Side-chain replacements in a minibinder against KLLA0E10165p

The target is KLLA0E10165p from Kluyveromyces, possibly a single domain of the protein: MTDLNPAIDLKSDSGVSPKQKLQWKIQVLLHINSMLIKKSQETRTMYESRQVPTLASLSKEQMEQILIQYTKRIHCNLHTISQINQGNLAAKPPIMDPPPNPFLSNTASAQERQQDMLVKMYLLMNRMFQLW

The starting design is a 71-residue minibinder: SLSFKFNILIFINLLYGFDHGISSKEDDEMMKELAEKNPELKKRYEEYKSGKFSINSEGFRKLIEESKKKQ

Co-folded model of the target and the binder:
Amino acid sequence: MTDLNPAIDLKSDSGVSPKQKLQWKIQVLLHINSMLIKKSQETRTMYESRQVPTLASLSKEQMEQILIQYTKRIHCNLHTISQINQGNLAAKPPIMDPPPNPFLSNTASAQERQQDMLVKMYLLMNRMFQLW
Amino acid sequence: SLSFKFNILIFINLLYGFDHGISSKEDDEMMKELAEKNPELKKRYEEYKSGKFSINSEGFRKLIEESKKKQ
Repeated sequence: MTDLNPAIDLKSDSGVSPKQKLQWKIQVLLHINSMLIKKSQETRTMYESRQVPTLASLSKEQMEQILIQYTKRIHCNLHTISQINQGNLAAKPPIMDPPPNPFLSNTASAQERQQDMLVKMYLLMNRMFQLW
Repeated sequence: SLSFKFNILIFINLLYGFDHGISSKEDDEMMKELAEKNPELKKRYEEYKSGKFSINSEGFRKLIEESKKKQ
């Protein structure tokens, strides 16, 4: 199984075949989706428990709008995989920005936001679809 | 609460992972739980395992389109 390290150097791609590049693109999308799915389930569960202060500050409508952003990204990534599998090798995700993280405080620093693994994976995905 | 449409998205993601050989033990458990609670998805998973349903089929493409509507 390929190690999906966000720090992978994509500009030095000697030895990576076009087929391998496509497989890594699919792997990144599936991994991002697994993270989006887990985060969606956690957000709903933890919101209902009222035990996480950043989530508890959200109205139910605000929480649902965040989950809609997660679901839309999941679908966009699956659509891209479907396009690649059908032979559209130039397909890329329509949404390439990470969704909001409702577990982070509004006052979280830029450094704290960059430690979010989902943000790191979106950066990797952006580089892959731009460079490969 | 999670909708059936969301469960379809999970199912599709898990099947792609199995088909591309990038699944974990956690993914296997999630598929079992999903199938246990959703008879329609259980039937599709069994058809996938037996070779009667594939990610290249018209039925799979229709499943993706179904997951898109009214999210």

The site is a helical surface where the target's hydrophobic Ile26, Leu30, Ile37, Ile74, Leu78 and Ile81 lie among polar residues such as Asn33 and His75. The binder's first helix lies along it, presenting Phe6, Leu9, Ile10, Ile12, Asn13, Tyr16 and His20. Binder Ile22, Glu26 and Lys68 add contacts from a loop and the second and fourth helices.

Every structure here is a prediction, and every outcome is inferred from those structures without any measurement. Each mutant is built on and compared with the template, the best design so far, which is initially the starting design. Replacements always refer to the binder.

1. Problem: What does p.Asn13Glu/p.Tyr16Leu/p.Lys68Ile do to the template? Solution: It is expected to reduce affinity greatly. In the template, Asn13 hydrogen-bonds to target Asn33, Tyr16 rests on target Leu30, Leu78 and Ile81, and Lys68 meets target His75. The mutant cannot be placed reliably, so its contacts are unknown. A charge in a largely hydrophobic site and the loss of an aromatic ring are both plausible costs.

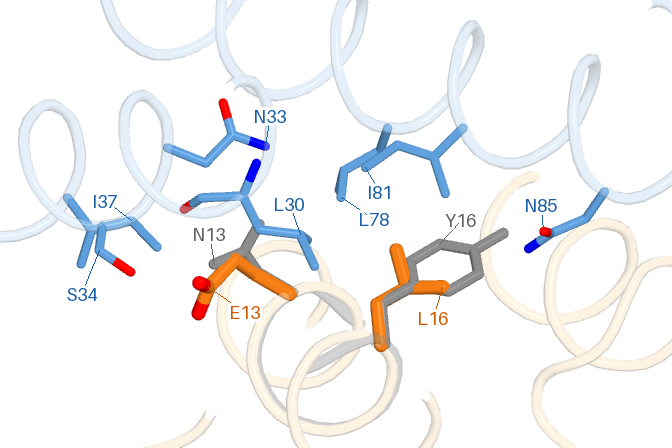
The p.Asn13Glu/p.Tyr16Leu side chains are overlaid on the template's pose near target Leu30, Asn33 and Leu78, with old side chains gray, new ones orange and target residues blue. Only one of the repeated predictions is pictured each time, with dashes for its possible hydrogen bonds; the description keeps to bonds found in a majority of the models.

2. Problem: How does p.Ser1Glu/p.Phe6Tyr/p.Tyr16Phe fare? Solution: This combination is expected to hurt. The binder adopts a different pose: residue 6 leaves target Ile37, Ser40 and Ile74 to meet Leu30 and hydrogen-bond with Gln27, while Phe16 takes over its old patch. Binder Glu1 finds no steady partner. Moving a hydroxyl from one ring to the other may alter which surface each prefers.

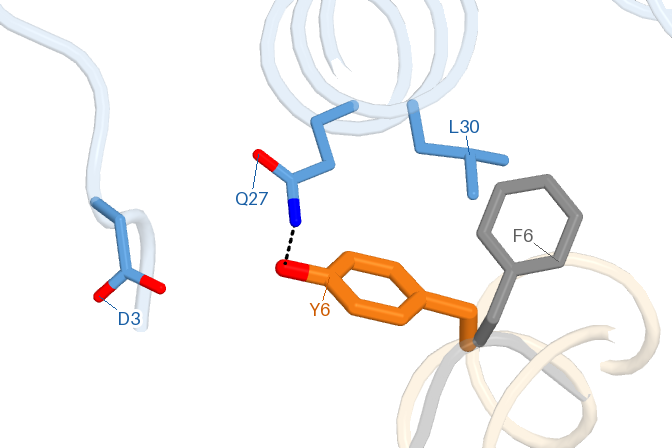
The p.Phe6Tyr replacement appears near target Gln27 and Leu30, with the template overlaid on the new pose.

3. Problem: What follows from p.Gly17Leu/p.His20Met? Solution: Affinity is expected to fall sharply. The pose changes again. Binder Gly17 only grazes target Leu30, whereas Leu17 sits against target Ile74 and His75. Binder residue 20 leaves target Ile26 and merely brushes Arg44 and Thr71. The original pose may lack room for leucine at 17, though neither replacement is tested alone.

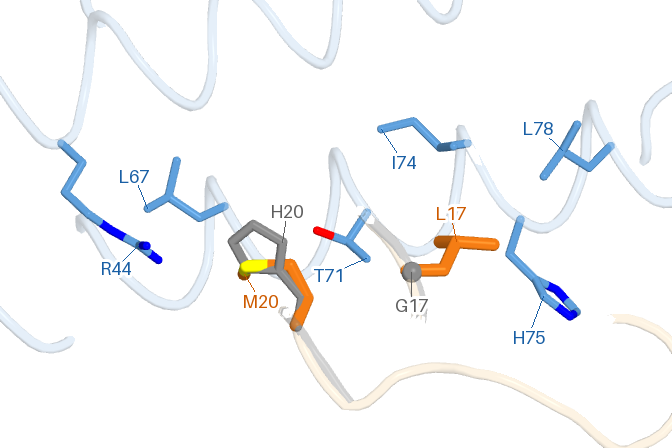
The p.Gly17Leu/p.His20Met pair appears near target Arg44, Thr71, Ile74 and His75, with the template overlaid on the new pose.

4. Problem: Does p.Ser1Phe/p.Ile12Leu help or hurt? Solution: It is expected to hurt. Binder Ser1 skims target Arg44 and Glu48, but Phe1 has no lasting contact, and Leu12 meets target Leu78 just as isoleucine does. Binder Asn13 trades packing on target Ile37 for a hydrogen bond to the Leu30 backbone. These small changes do not clearly explain the result.

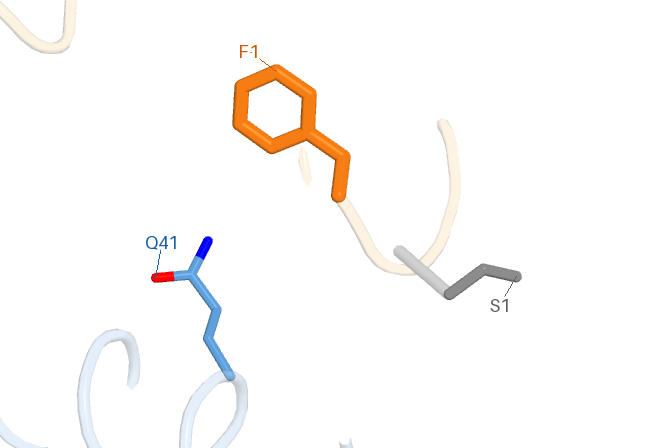
The p.Ser1Phe replacement appears near target Gln41, with the template overlaid on the new pose.

5. Problem: What is the effect of p.Leu2Phe/p.Phe6Leu/p.Ile64Leu? Solution: The mutant is expected to enhance affinity and becomes the template. Binder Ile64 only grazes target Ser82, whereas Leu64 lies against target Leu78 and makes a backbone hydrogen bond with His75. Binder Leu9 also gains target Leu78, and binder Arg61 reaches target Gln86. Binder Phe2 remains peripheral, and Leu6 gives up phenylalanine's firm packing. The fourth helix may now sit closer, perhaps helped by leucine's stronger helical preference, but credit belongs to the set.

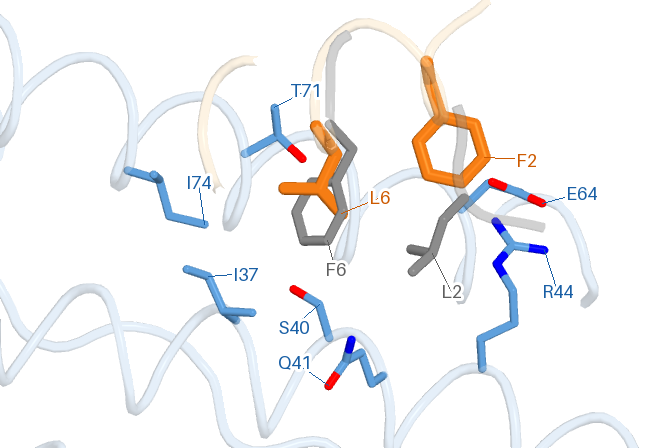
The p.Leu2Phe/p.Phe6Leu pair is shown with target Ile37, Arg44, Glu64, Thr71 and Ile74.

6. Problem: How does p.Tyr16Ile/p.Leu64Asn compare with the template? Solution: It is expected to hurt badly. Binder Ile16 keeps target Leu30 but loses Leu78 and Ile81. Binder Asn64 loses the bond to target His75 and scarcely reaches Leu78, which also slips away from binder Leu9. New contacts form, including binder Phe2 with target Leu67, but uncovering target Leu78 probably outweighs them.

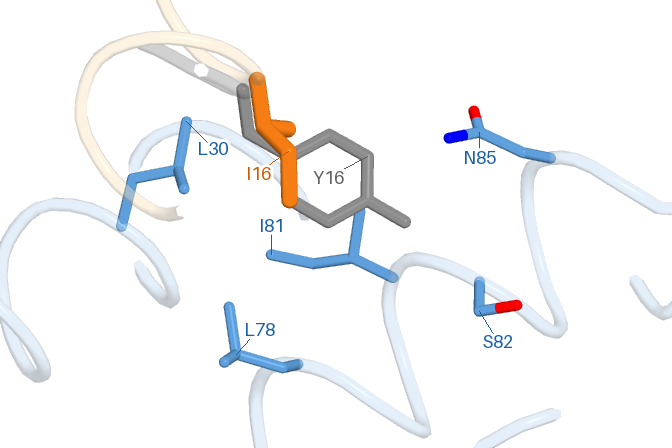
The p.Tyr16Ile replacement is shown with target Leu30, Leu78 and Ile81.

7. Problem: What happens with p.Glu26Ile/p.Leu64Lys/p.Lys68Gly? Solution: A large loss of affinity is expected. Binder Lys64 hydrogen-bonds to target Ser82 in place of leucine's contacts with His75 and Leu78. Binder Gly68 hardly reaches target His75, residue 26 loses its faint contact with target Lys38, and Arg61 leaves target Gln86. An exposed hydrogen bond probably repays little of the lost packing, and glycine may loosen the fourth helix.

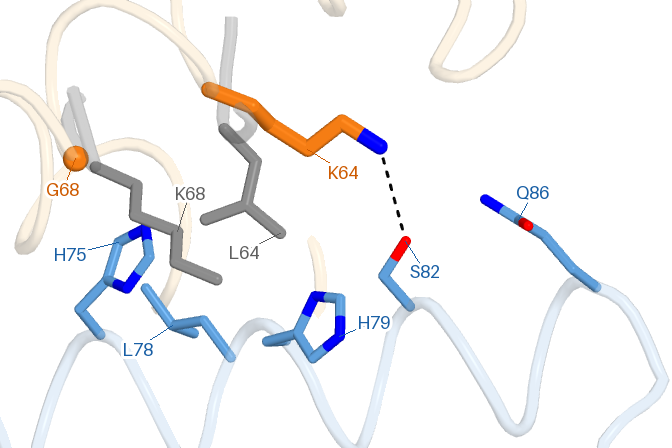
The p.Leu64Lys/p.Lys68Gly pair is shown with target His75, Leu78 and Ser82.

8. Problem: Where does p.Leu9Ala/p.Gly17Ala/p.Glu26Ser stand? Solution: This set is expected to reduce affinity severely. Binder Leu9 nestles against target Ile74, His75 and Leu78, all of which alanine only grazes. Binder residue 17 still skims target Leu30, Ser26 has no steady partner, and Arg61 loses target Gln86. The underfilled space at position 9 is the likeliest cost.

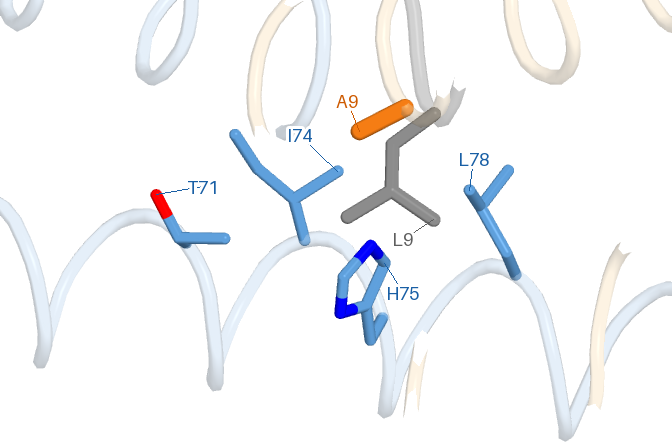
The p.Leu9Ala replacement is shown with target Ile74, His75 and Leu78.

9. Problem: What does p.Leu9Trp/p.Asn13Ser/p.Ile22Ala do? Solution: It is expected to hurt greatly. No dependable pose emerges, so only the template offers clues. Tryptophan may crowd binder Leu9's space beside target Ile74, serine may fall short of target Asn33, and alanine lacks the reach of binder Ile22 toward target Met1 and Gln27.

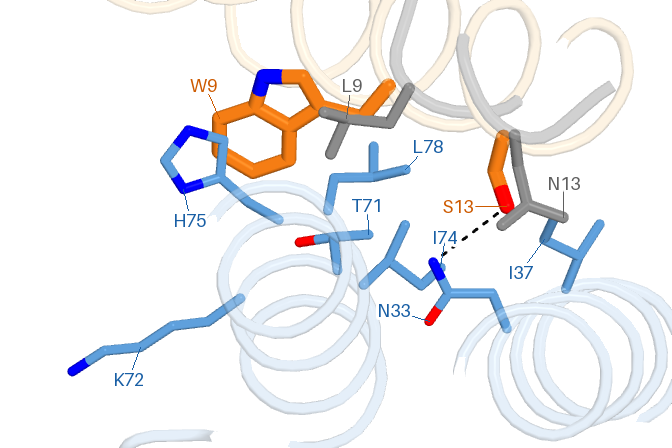
The p.Leu9Trp/p.Asn13Ser pair is shown with target Asn33, Ile74, His75 and Leu78.

10. Problem: How does affinity respond to p.Ile12Gln/p.Leu64Phe? Solution: The pair is expected to reduce it. Binder Gln12 still lies on target Leu78, but Phe64 loses leucine's contacts with target His75 and Leu78, and Arg61 leaves target Gln86. Binder His20 gains a hydrogen bond to target Asn85, apparently without compensating. Position 64 seems to need a particular shape as well as hydrophobicity.

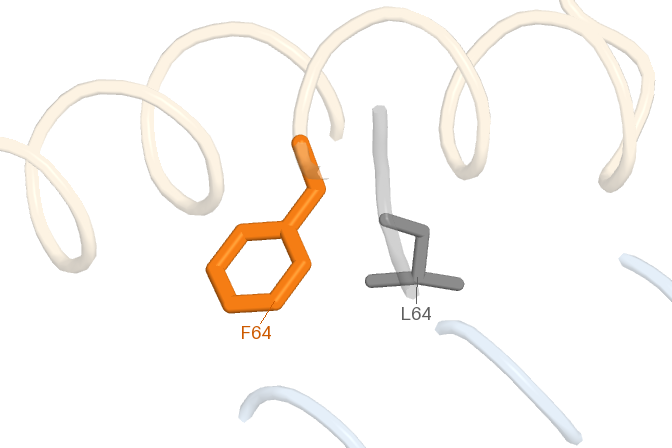
The p.Leu64Phe replacement appears with the template overlaid on the new pose and no target residue near enough to draw.

11. Problem: What comes of p.Phe2Met/p.Ser67Asn? Solution: Affinity is expected to stay about the same, and the template is kept. Binder Phe2 brushes target Arg44 and Glu64, while flexible Met2 settles on target Ile68 and Thr71. Binder residue 67 skims target His75 either way, and binder Lys68 adds a backbone hydrogen bond with that histidine. Extra contacts at the rim evidently need not improve the prediction.

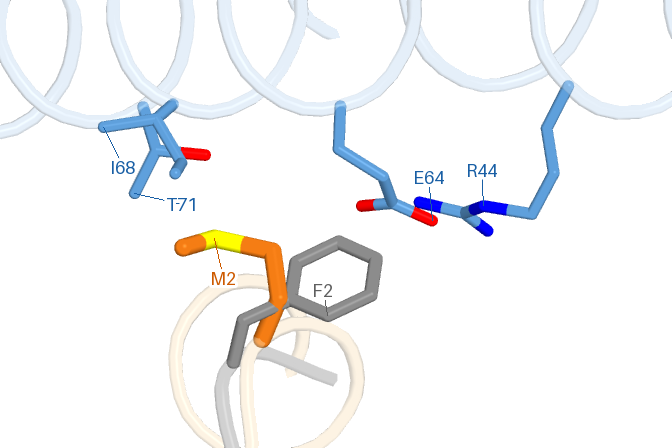
The p.Phe2Met replacement is shown with target Arg44, Glu64, Ile68 and Thr71.

12. Problem: Is p.Leu9Arg/p.Tyr16Asn favorable or unfavorable? Solution: It is expected to hurt severely. The mutant has no reliable placement. In the template, binder Leu9 and Tyr16 cover a hydrophobic stretch including target Leu30, Ile74, Leu78 and Ile81. A charged side chain and a short polar one probably gain too little there to pay for shedding water.

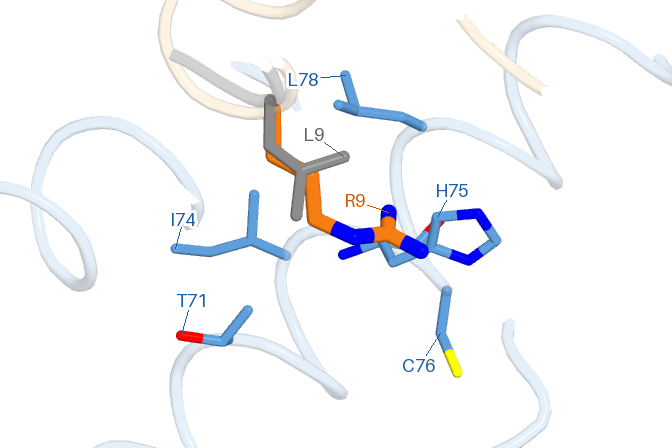
The p.Leu9Arg side chain is overlaid on the template's pose near target Ile74, His75 and Leu78.

13. Problem: What results from p.Leu9Ser/p.Ile55Lys/p.Lys68Ala? Solution: Affinity is expected to drop steeply. Binder Ser9 keeps only slight contact with target Ile74, His75 and Leu78, and Ala68 retreats from that same histidine. Binder residue 55 loses its light touch on target Asn85. As with alanine at 9, a short side chain probably leaves the patch poorly covered.

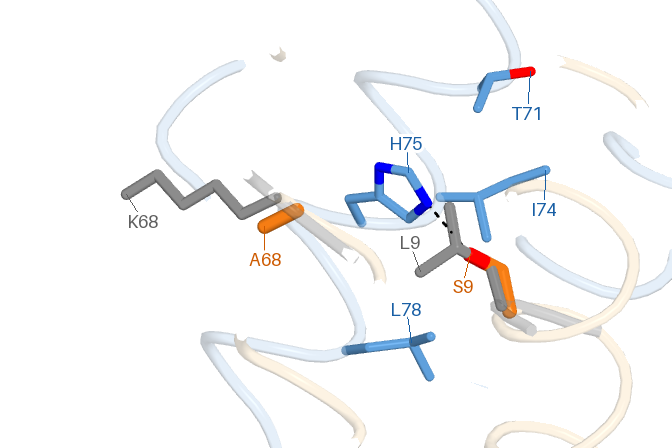
The p.Leu9Ser/p.Lys68Ala pair is shown with target Ile74, His75 and Leu78.

14. Problem: How does the binder respond to p.Leu9Met/p.Ile12Arg? Solution: These replacements are expected to reduce affinity. Binder Met9 keeps leucine's partners and adds target Thr71, while Arg12 still rests on target Leu78. However, the pose shifts: binder Tyr16 trades target Leu30 for Ser82, Asn13 leaves target Ile37, and Arg61 leaves target Gln86. The longer side chains may preserve local packing at the expense of the fit elsewhere.

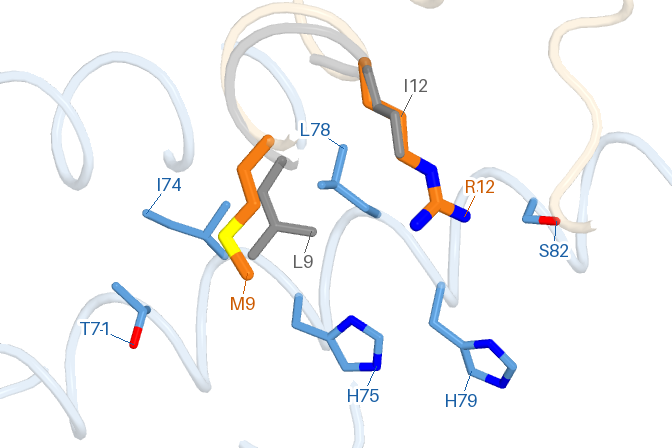
The p.Leu9Met/p.Ile12Arg pair is shown with target Thr71, Ile74, His75 and Leu78.

15. Problem: What is the consequence of p.Ile12Asp/p.Gly21Tyr? Solution: The pair is expected to hurt considerably, with a far poorer outlook than the template. Its pose is too uncertain to read. Binder Ile12 lies on target Leu78, as leucine, glutamine and arginine also can, whereas aspartate offers little nonpolar surface. Binder Gly21 has no steady target contact, but replacing it could strain its loop.

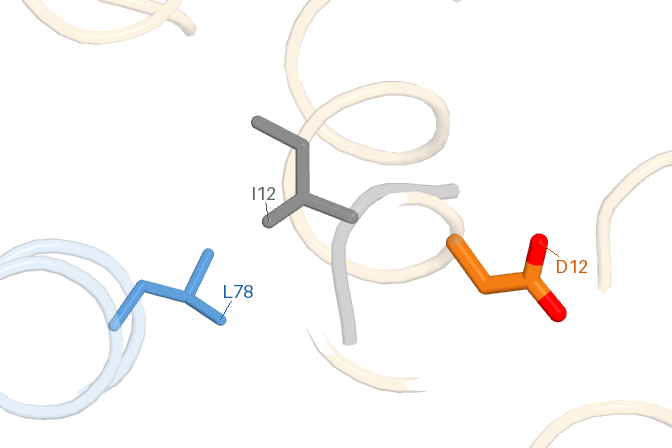
The p.Ile12Asp replacement is shown with target Leu78.

16. Problem: What does p.Phe2Leu/p.Leu6Ile change? Solution: It is expected to reduce affinity sharply. The pose shifts, although both binder positions touch the target only lightly before and after: residue 2 stays near target Arg44, and residue 6 keeps target Thr71 but loses Ile74. These contacts do not explain so large an effect. Isoleucine's branching near the backbone might disturb the first helix.

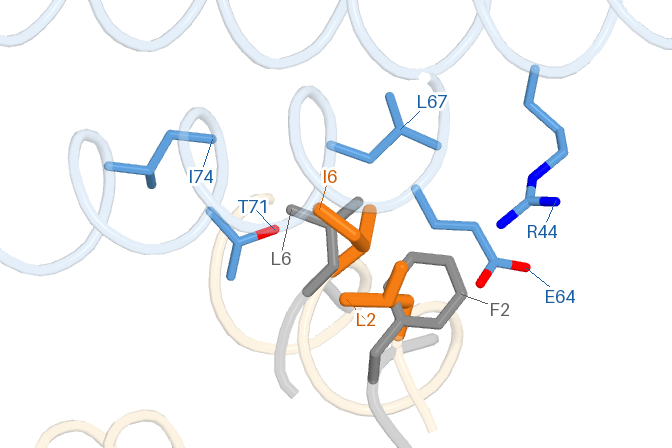
The p.Phe2Leu/p.Leu6Ile pair is shown with target Arg44, Leu67, Thr71 and Ile74.

17. Problem: How does p.His20Met/p.Ile55Val perform? Solution: This pair is expected to help and becomes the template. Binder His20 meets target Ile26, whereas Met20 spreads across target Gln23, Ile26 and Gln27. A flexible, nonpolar chain suits isoleucine and the glutamines' carbon stems. Binder Val55 loses a faint contact with target Asn85, so methionine is the likelier contributor, though it is not isolated. Its different showing in mutant 3 casts suspicion on the accompanying Leu17.

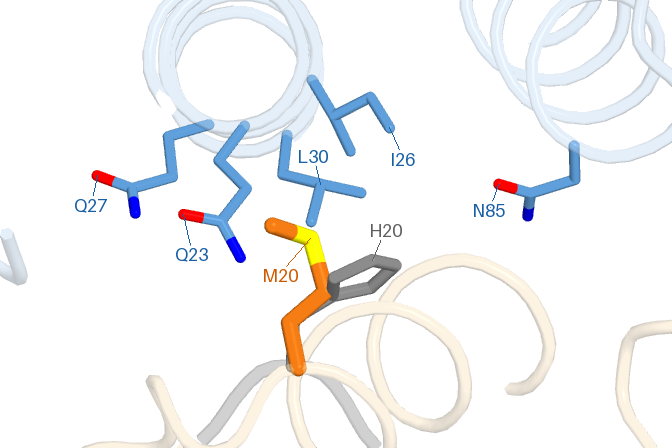
The p.His20Met replacement is shown with target Gln23, Ile26 and Gln27.

18. Problem: What is the effect of p.Leu9Tyr/p.Leu64Ile? Solution: The mutant is expected to hurt greatly. Binder Tyr9 keeps leucine's partners, adds target Thr71 and hydrogen-bonds to His75, while binder Asn13 gains a bond to target Ser34. Binder Ile64, however, only grazes target His75 and Leu78, where leucine sits firmly. Looser fourth-helix packing or the cost of accommodating tyrosine may outweigh the new bonds.

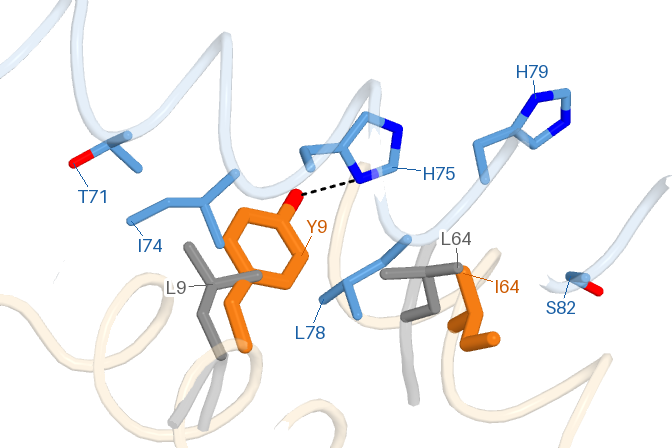
The p.Leu9Tyr/p.Leu64Ile pair is shown with target Thr71, Ile74, His75 and Leu78.

The best design overall is mutant 17, carrying p.Leu2Phe/p.Phe6Leu/p.His20Met/p.Ile55Val/p.Ile64Leu relative to the start. It is expected to enhance affinity greatly over the starting design, and its interface is predicted with confidence.

Its sequence is: SFSFKLNILIFINLLYGFDMGISSKEDDEMMKELAEKNPELKKRYEEYKSGKFSVNSEGFRKLLEESKKKQ

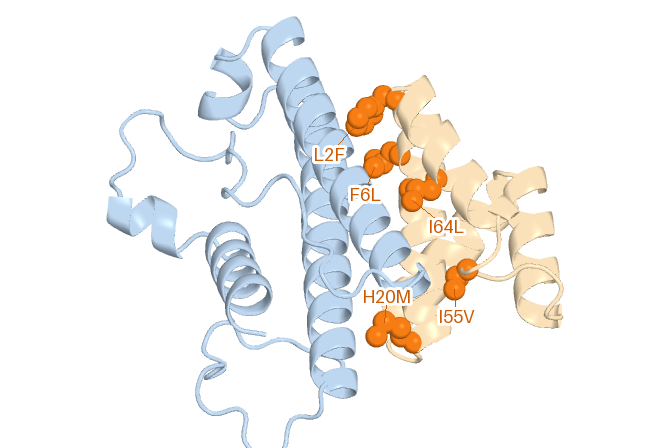
The final complex shows the target in pale blue, the binder in pale orange and the side chains that differ from the start as orange spheres.

The predictions favor a binder that covers the target's hydrophobic strip with closely fitted side chains. On the first helix, they favor Leu9 against target Ile74, His75 and Leu78, Ile10 against target Ile37, and Ile12 against target Leu78. They also favor the neutral amide of binder Asn13 bonding to target Asn33, the broad ring of Tyr16 over target Leu30, Leu78 and Ile81, and flexible Met20 across target Gln23, Ile26 and Gln27. On the fourth helix, binder Leu64 covers target His75 and Leu78, while long Lys68 and Arg61 reach target His75 and Gln86. At the rim, binder position 2 appears to accept phenylalanine or methionine.

The predictions disfavor mutants that shrink, enlarge or charge binder position 9, remove tyrosine from 16, replace leucine at 64, put aspartate at 12, shorten Lys68, or add bulk at Gly17 or Gly21. Since the replacements come in groups, each of these preferences is an inference. Overall, preserving the packing around target His75 and Leu78 is expected to help more than adding scattered hydrogen bonds.